# Side-chain swaps in a minibinder against a Single Cache domain-containing protein

The target, from a Single Cache domain-containing protein: MGRFSAKLLPAIIGMLVCAPFAQAAGEHGTEAEAQDMVKKAVALVKSAGAEKAYKVFTDHPDGAFKEKDLYVFVYDFEGNCLAQGANAKMVGKNLMSMKDVDGNAFIKGMIDLVKTSSKGWYGPYKFNNPATQSYELKRSYCERGAGDSMVCVGTYFEKK

The starting minibinder, 63 residues long: NEGLASFVKLAALFKFDDIEDIDAVPDGDDPYVYKATINFEDGTSEIYRATIDGNKVKFERIQ

Here is the predicted structure of the unmutated complex.
Amino acid sequence: MGRFSAKLLPAIIGMLVCAPFAQAAGEHGTEAEAQDMVKKAVALVKSAGAEKAYKVFTDHPDGAFKEKDLYVFVYDFEGNCLAQGANAKMVGKNLMSMKDVDGNAFIKGMIDLVKTSSKGWYGPYKFNNPATQSYELKRSYCERGAGDSMVCVGTYFEKK
Amino acid sequence: NEGLASFVKLAALFKFDDIEDIDAVPDGDDPYVYKATINFEDGTSEIYRATIDGNKVKFERIQ
């Protein structure tokens, strides 16, 4: 089963069992919760150092750094993913040139925001929500992290 | 368009392990169907038809 992450055997049984969980996975984190998570994430970077903090955000985020559909992600100012709480496969990938369907270069936009203001909200932009496996509207709160990096948490929402 | 190709690439990054590079180009006249060439870190490649359906992307291996 090549590079496809879906499990062959559990996929058959899991489709029947997991369907209710997909429908029930609609609880969104709030903007206040996202800001609090960023503050805690930045504090961990300062207290434990970047290398240890990034492993926590990526490998062991549950609770403080991943809750509902909130998760921490970290990019350097060259657009390289340094940590990703929803999908560790993203770490080491460069998304500087990536655009959403509306043409927003969202990683570049967040980097420019943090360089200009050291912190703030970026969005809306469209991004995959790993909790629903759907492409949804997102706004991300970002603060400057260690050196030339940013620490962000995004909220997913639906246009009304 | 570049936004839809980028969305296919993002969806592939979330779905597949060990991606080195992804190329996504339109596959025919349907603006929501792409041919995604995924190059893996071990030097192998796979080709998928990627269909954008609302907020999701379906990947079907074709090579």
């Amino acid at each position: 089963m090549g590079r496809f992450s879906a499990k062959l055997l559990p996929a058959i049984i899991g489709m029947l069992v997991c369907a209710p969980f997909a429908q029930a996975a609609g609880e969104h984190g709030t903007e206040a919760e996202a800001q609090d998570m960023v503050k805690k994430a930045v504090a961990l970077v300062k207290s434990a150092g970047a290398e240890k903090a990034y492993k926590v955000f990526t490998d062991h985020p549950d609770g403080a750094f991943k809750e509902k559909d909130l998760y921490v992600f970290v990019y350097d100012f060259e657009g390289n993913c340094l940590a990703q709480g929803a999908n560790a496969k993203m770490v080491g990938k460069n998304l500087m040139s990536m655009k959403d369907v509306d043409g927003n270069a969202f990683i570049k936009g967040m980097i420019d925001l943090v360089k200009t203001s050291s912190k703030g909200w970026y969005g809306p932009y469209k991004f995959n929500n790993p909790a629903t496996q759907s492409y949804e509207l997102k706004r991300s709160y970002c603060e400057r992290g260690a050196g030339d990096s940013m620490v962000c948490v995004g909220t997913y929402f639906e246009k009304k | 368009n570049e936004g839809l190709a980028s969305f296919v690439k993002l969806a592939a990054l979330f779905k597949f392990d060990d991606i080195e590079d992804i190329d996504a180009v339109p596959d025919g006249d349907d603006p929501y169907v792409y041919k995604a060439t995924i190059n893996f870190e071990d030097g192998t490649s796979e080709i998928y038809r990627a269909t954008i359906d609302g907020n999701k992307v379906k990947f079907e291996r074709i090579q």

The site combines a largely nonpolar patch of the target (Met90, Met98, Val101, Phe127, Pro130 and Tyr135) with three lysines, Lys89, Lys93 and Lys99. The binder's first helix lays Phe7, Leu10 and Phe14 on the patch, while its Asp17, Glu41 and Glu2 form salt bridges with those lysines, respectively. Binder Asn55 and Lys56 rest against target Ser134.

All effects on binding are estimated from modelled structures, and neither the structures nor the effects have been tested experimentally.

## The binder's loops and neighbouring positions

The first candidate, with the binder swap Asp18→Lys, is predicted to leave binding about the same. This loop aspartate has no lasting contact with the target, and the lysine only grazes target Lys93, which may be why reversing the charge matters so little. The swap is not kept.

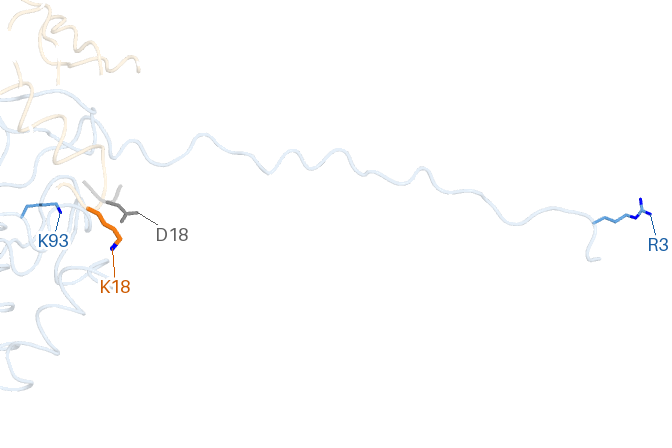
Binder Asp18→Lys, with the old side chain in gray, the new one in orange, and target Arg3 and Lys93 in blue. Dashes in these pictures mark polar contacts in a single prediction; the text follows the consensus of the predictions, so the two can differ.

Phe16→Trp with Ile19→Thr is predicted to be tolerated, without gain. Neither aromatic residue at binder position 16 engages the target steadily. The backbone hydrogen bond from Ile19 to target Lys93 gives way to a glancing contact, suggesting that this bond is dispensable. The starting design remains the best so far.

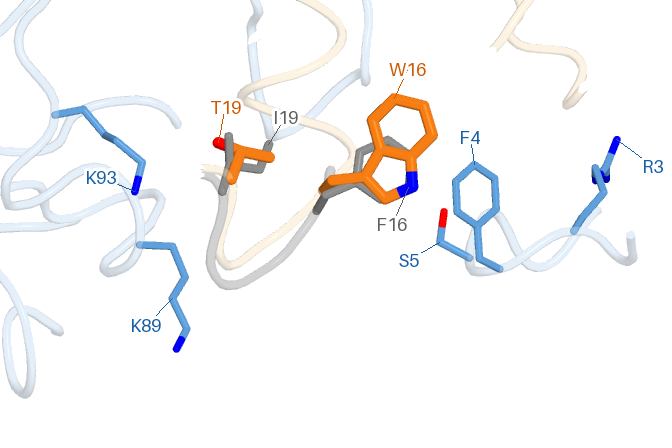
Binder Phe16→Trp and Ile19→Thr, with target Arg3, Phe4, Ser5, Lys89 and Lys93.

With Asp42→Leu and Glu46→His, the modelled interaction is essentially unchanged. These binder positions, in a loop and the third strand, hold no stable target contact before or after. Elsewhere, the Leu10 backbone gains a hydrogen bond to target Tyr135, while binder Ser6 and Phe14 lose theirs to target Lys99 and Asn87. Neither swap is carried forward.

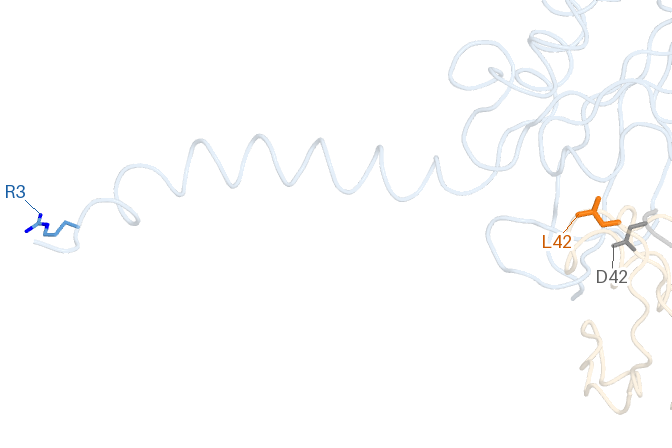
Binder Asp42→Leu, shown with target Arg3.

Lys9→Met and Lys15→Pro, both in the first helix, are together predicted to be neutral. Met9 only brushes target Met98, against which Lys9 rests, and position 15 stays at the fringe of target Lys89. A backbone hydrogen bond to target Asn87 shifts from binder Phe14 to Leu13. Proline usually disrupts helices, but may be accommodated here at the helix end. The pair is set aside.

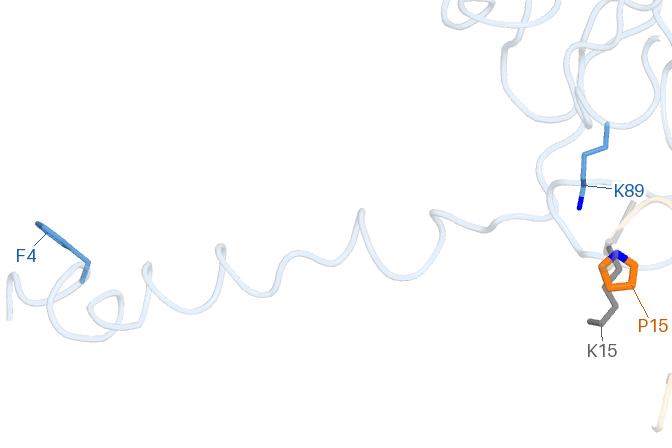
Binder Lys15→Pro, with target Phe4 and Lys89.

## The helix beside target Val101

Gly3→Arg with Phe7→Arg is predicted to stabilize the complex. Binder Arg3 lies against target Val101 and Gly103, where glycine makes only faint contact. Arg7 retains the phenylalanine's contacts with target Val101 and Tyr135, plausibly because its long stem can cover nonpolar surface while its charged tip stays solvated.

Elsewhere, binder Leu10 reaches target Asn128, and Leu13 and Lys56 gain hydrogen bonds to target Asn87 and Thr132. Binder Ser6 and Lys9 loosen their hold on target Lys99 and Met98. This candidate cannot separate the two swaps, and both enter the best design so far.

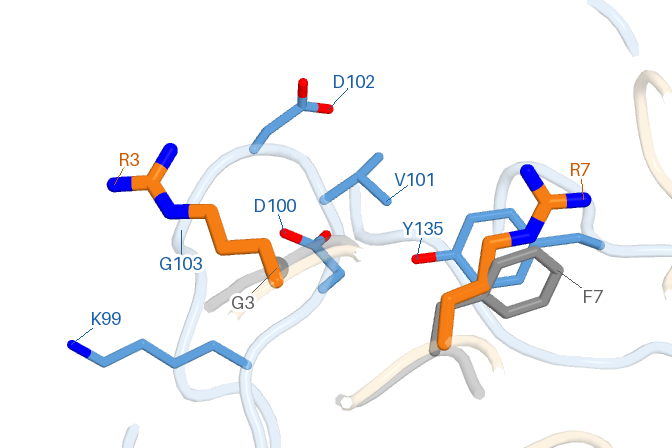
Binder Gly3→Arg and Phe7→Arg, with target Lys99 through Gly103 and Tyr135.

Arg7→Thr is predicted to impair binding. Threonine still meets target Tyr135 and adds a backbone hydrogen bond to it, but no longer reaches Val101. Although binder Leu4, Ala11 and Lys56 gain contacts, Leu10 loses target Met98 and Asn128, and Phe14 loses target Pro130. The shorter side chain may seat the helix less favorably, and Arg7 stays.

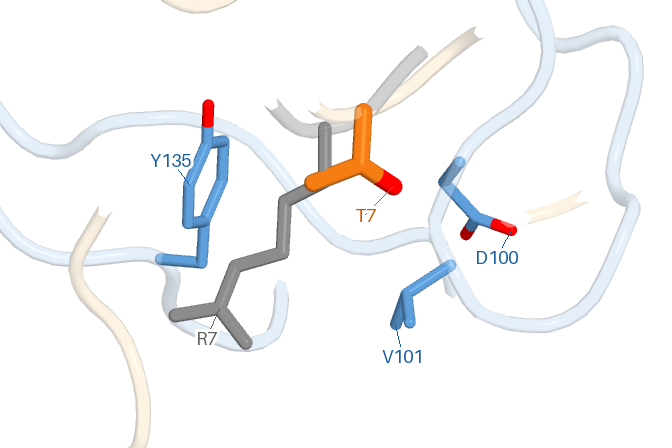
Binder Arg7→Thr, with target Asp100, Val101 and Tyr135.

When Arg3→Gly is combined with Ala11→Ile, the modelled interaction gets weaker. Glycine gives up the close contact with target Val101 and Gly103. Ile11, unlike alanine, leans on target Asn128, while binder Leu10 loses that contact, so the two may compete for space. The pairing leaves the cause open, and neither swap is kept.

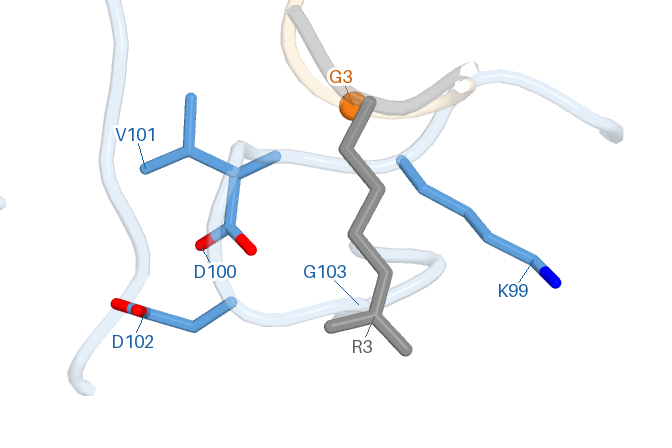
Binder Arg3→Gly, with target Lys99 through Gly103.

## Around target Asn128 and Tyr135

Asn55→Tyr is predicted to destabilize the complex severely. The binder's loop asparagine fits against target Ser134 and Tyr135 and shares a backbone-to-backbone hydrogen bond with the latter. With tyrosine, the binder cannot be placed reliably. The ring may be too bulky, or the loop may need a conformation that asparagine adopts more readily. Asn55 is retained.

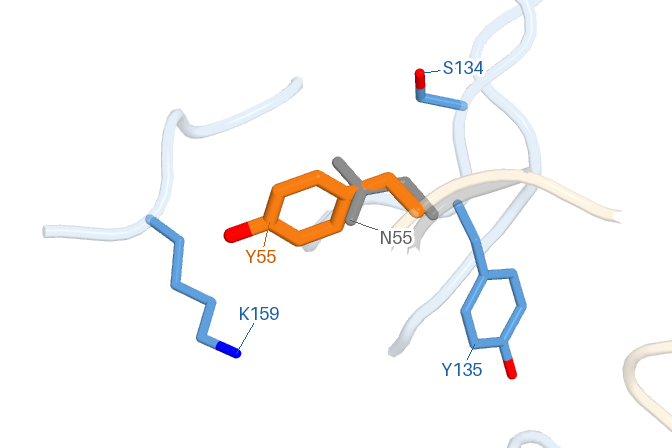
Binder Asn55→Tyr, with target Ser134, Tyr135 and Lys159.

Ser6→Leu with Phe14→Asn is predicted to be highly damaging. Binder Ser6 only skims target Met98 and Lys99, whereas Phe14 nestles among target Asn87, Met90, Phe127, Asn128 and Pro130. The candidate has no dependable bound arrangement and is dropped. Replacing a well-packed ring with a small polar group is the likelier cause, though Leu6 may contribute.

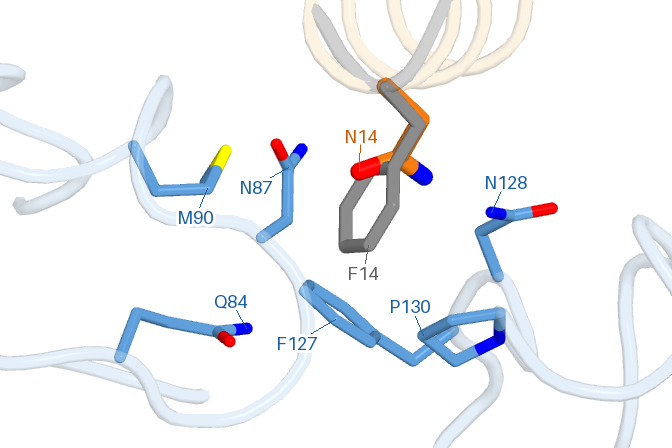
Binder Phe14→Asn laid onto the earlier design's pose, with target Gln84, Asn87, Met90, Phe127, Asn128 and Pro130.

Ala11→Ile alone is predicted to impair binding greatly. This helix alanine has no persistent target contact, yet isoleucine leaves the binder's placement uncertain, so lost contacts at position 11 cannot explain the result. A branched side chain may crowd its neighbours or strain the helix. The predicted penalty is milder alongside Gly3, which suggests that context matters. Ala11 stays.

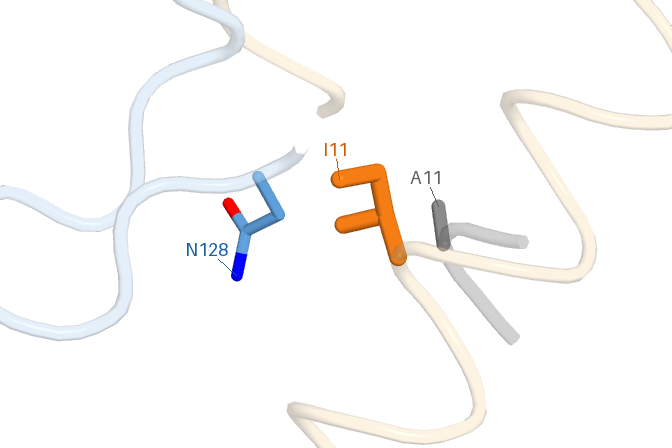
Binder Ala11→Ile, with target Asn128.

## Around target Met98 and Lys99

Leu4→Arg with Ser6→Asp is predicted to improve binding. Binder Asp6 turns serine's marginal contacts into packing against target Met98 and a hydrogen bond to the Lys99 backbone. Its negative charge may also suit this lysine-rich site. Arg4 loses leucine's light touch on target Val101, and the salt bridge from binder Glu41 to target Lys93 disappears. The contacts point toward Asp6, but neither swap is tested alone. Both are carried forward.

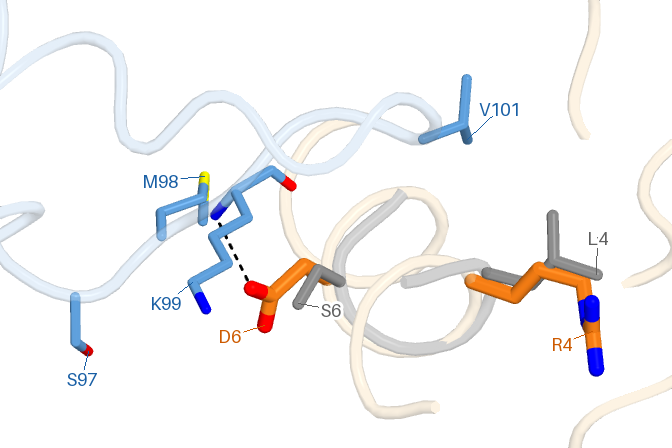
Binder Leu4→Arg and Ser6→Asp, with target Ser97, Met98, Lys99 and Val101.

With Leu10→Asn and Lys56→Arg, the modelled interaction gets much weaker. Binder Leu10 sits against target Met98, Phe127 and Asn128, while Lys56, in the fourth strand, hydrogen-bonds to target Ser134 and the Thr132 backbone. No trustworthy complex emerges after the swaps. An amide probably suits the nonpolar patch poorly, although arginine could also disturb the hydrogen bonds. Both are discarded.

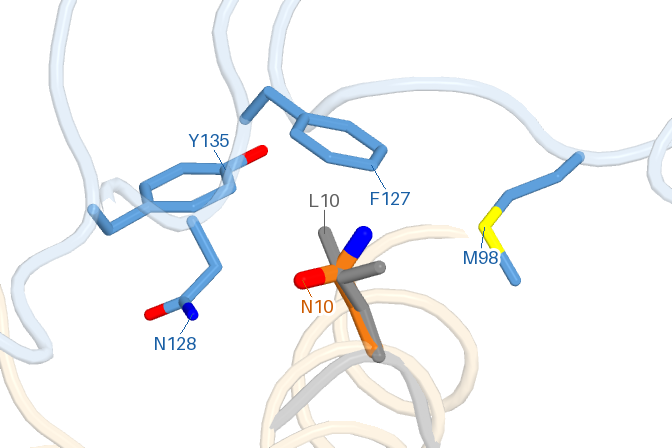
Binder Leu10→Asn laid onto the earlier design's pose, with target Met98, Phe127, Asn128 and Tyr135.

Leu10→Gln with Glu41→Tyr is predicted to destabilize the complex strongly. Binder Glu41 now has only a passing contact with target Lys89, whereas Leu10 lies at the heart of the interface. The candidate has no well-defined position on the target and is not kept. A polar group against target Met98 and Phe127 is again the likely, though unisolated, cause.

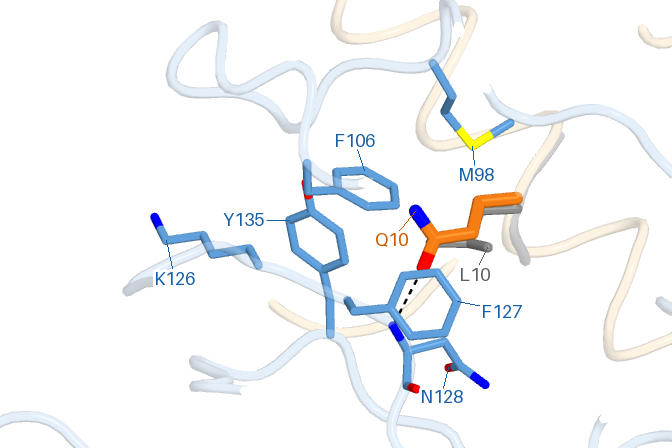
Binder Leu10→Gln, with target Met98, Phe106, Lys126, Phe127, Asn128 and Tyr135.

Arg3→Gly on its own is predicted to be advantageous. The arginine's packing against target Val101 and Gly103 is replaced by faint contacts with Lys99, Asp100 and Val101, but binder Glu2 gains a salt bridge to target Lys99. Removing a bulky positive neighbour may let that pair form. The result suggests that Arg7 drives the earlier gain from the two arginines, although the background differs. Gly3 joins the best design so far.

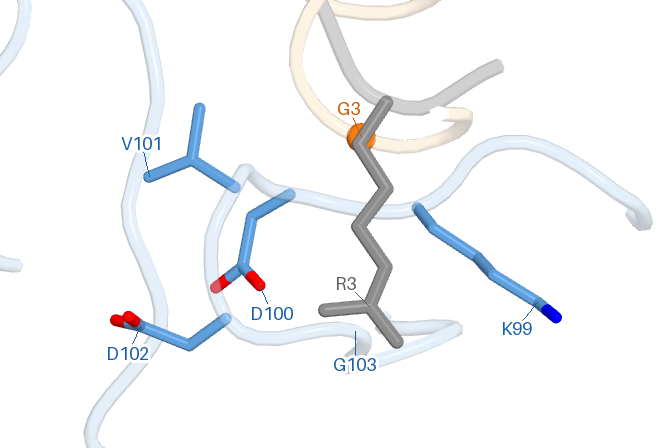
Binder Arg3→Gly, with target Lys99, Asp100, Val101, Asp102 and Gly103.

## The contact face of the binder's helix

Arg7→Phe with Leu13→Phe is predicted to impair binding sharply. Binder Phe7 touches target Val101 and Tyr135, as arginine does. Phe13 keeps leucine's contact with target Lys93, loses Met90 and makes a backbone hydrogen bond to Asn87. These modest changes do not readily explain so large a loss, and neither swap is adopted.

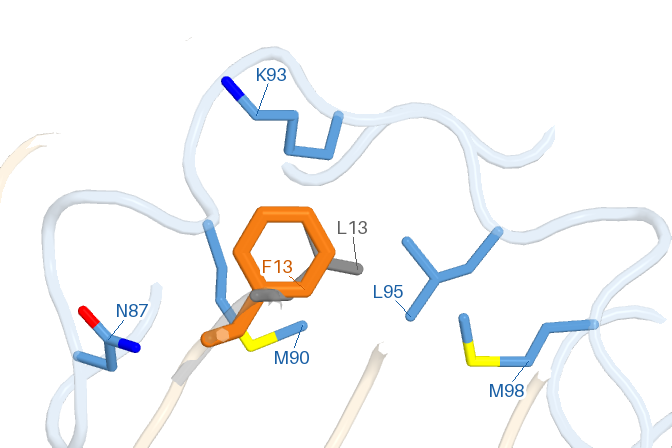
Binder Leu13→Phe, with target Asn87, Met90, Lys93, Leu95 and Met98.

Arg7→Ile makes the modelled interaction far weaker. Arginine spans target Val101 and Tyr135, whereas the isoleucine candidate cannot be positioned with confidence. Like threonine, isoleucine is shorter and branches near the backbone, so reach and helix compatibility may matter more here than hydrophobicity. Arg7 is retained.

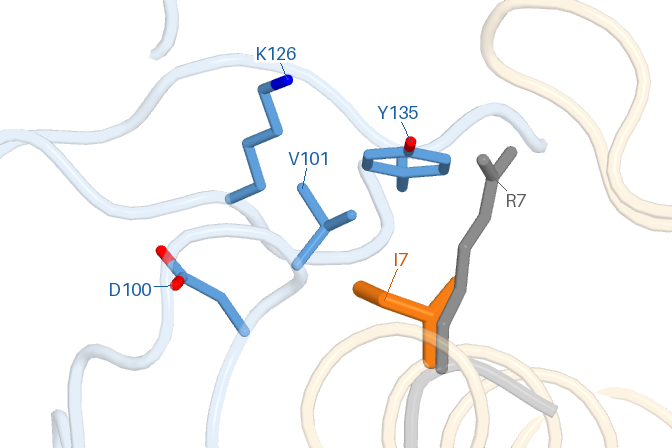
Binder Arg7→Ile, with target Asp100, Val101, Lys126 and Tyr135.

Leu10→Tyr with Asp17→Thr is predicted to be very damaging. The swaps replace the leucine lying on target Met98, Phe127 and Asn128 and remove the loop charge that pairs with target Lys89. The resulting binding geometry is uncertain. An oversized ring, the missing salt bridge or both could be responsible, and the pair is not kept.

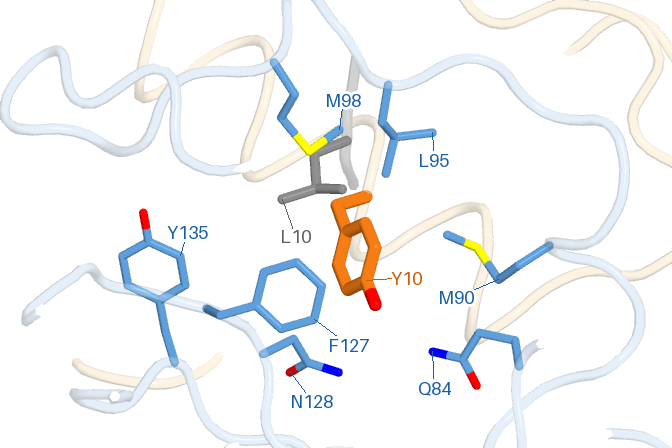
Binder Leu10→Tyr, with target Gln84, Met90, Leu95, Met98, Phe127, Asn128 and Tyr135.

## The whole interface

The best design overall carries Leu4→Arg, Ser6→Asp and Phe7→Arg, with position 3 back at glycine, and is predicted to bind far better than the start.

Its sequence is: NEGRADRVKLAALFKFDDIEDIDAVPDGDDPYVYKATINFEDGTSEIYRATIDGNKVKFERIQ

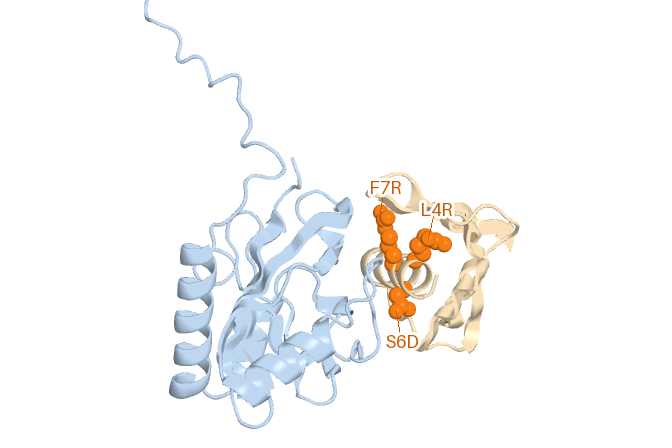
The final complex, with the target in pale blue, the binder in pale orange and the side chains that differ from the start as orange spheres.

For this target, the predictions favor a binder helix with a nonpolar core of contacts: Leu10 on target Met98 and Phe127, Leu13 on Met90, and Phe14 among Met90, Phe127 and Pro130. At binder position 7, they prefer a long, flexible arginine across target Val101 and Tyr135. Acidic residues suit the edges, where binder Glu2 and Asp17 pair with target Lys99 and Lys89, and binder Asp6 hydrogen-bonds to the Lys99 backbone. Binder Asn55 and Lys56 add hydrogen bonds along target Thr132 to Tyr135.

The predictions also favor keeping binder positions 3 and 11 small, and avoiding short branched residues at 7 and tyrosine at 55. On the less direct evidence of paired swaps, they disfavor polar amides at 10 or 14 and aromatic rings at 10 or 13.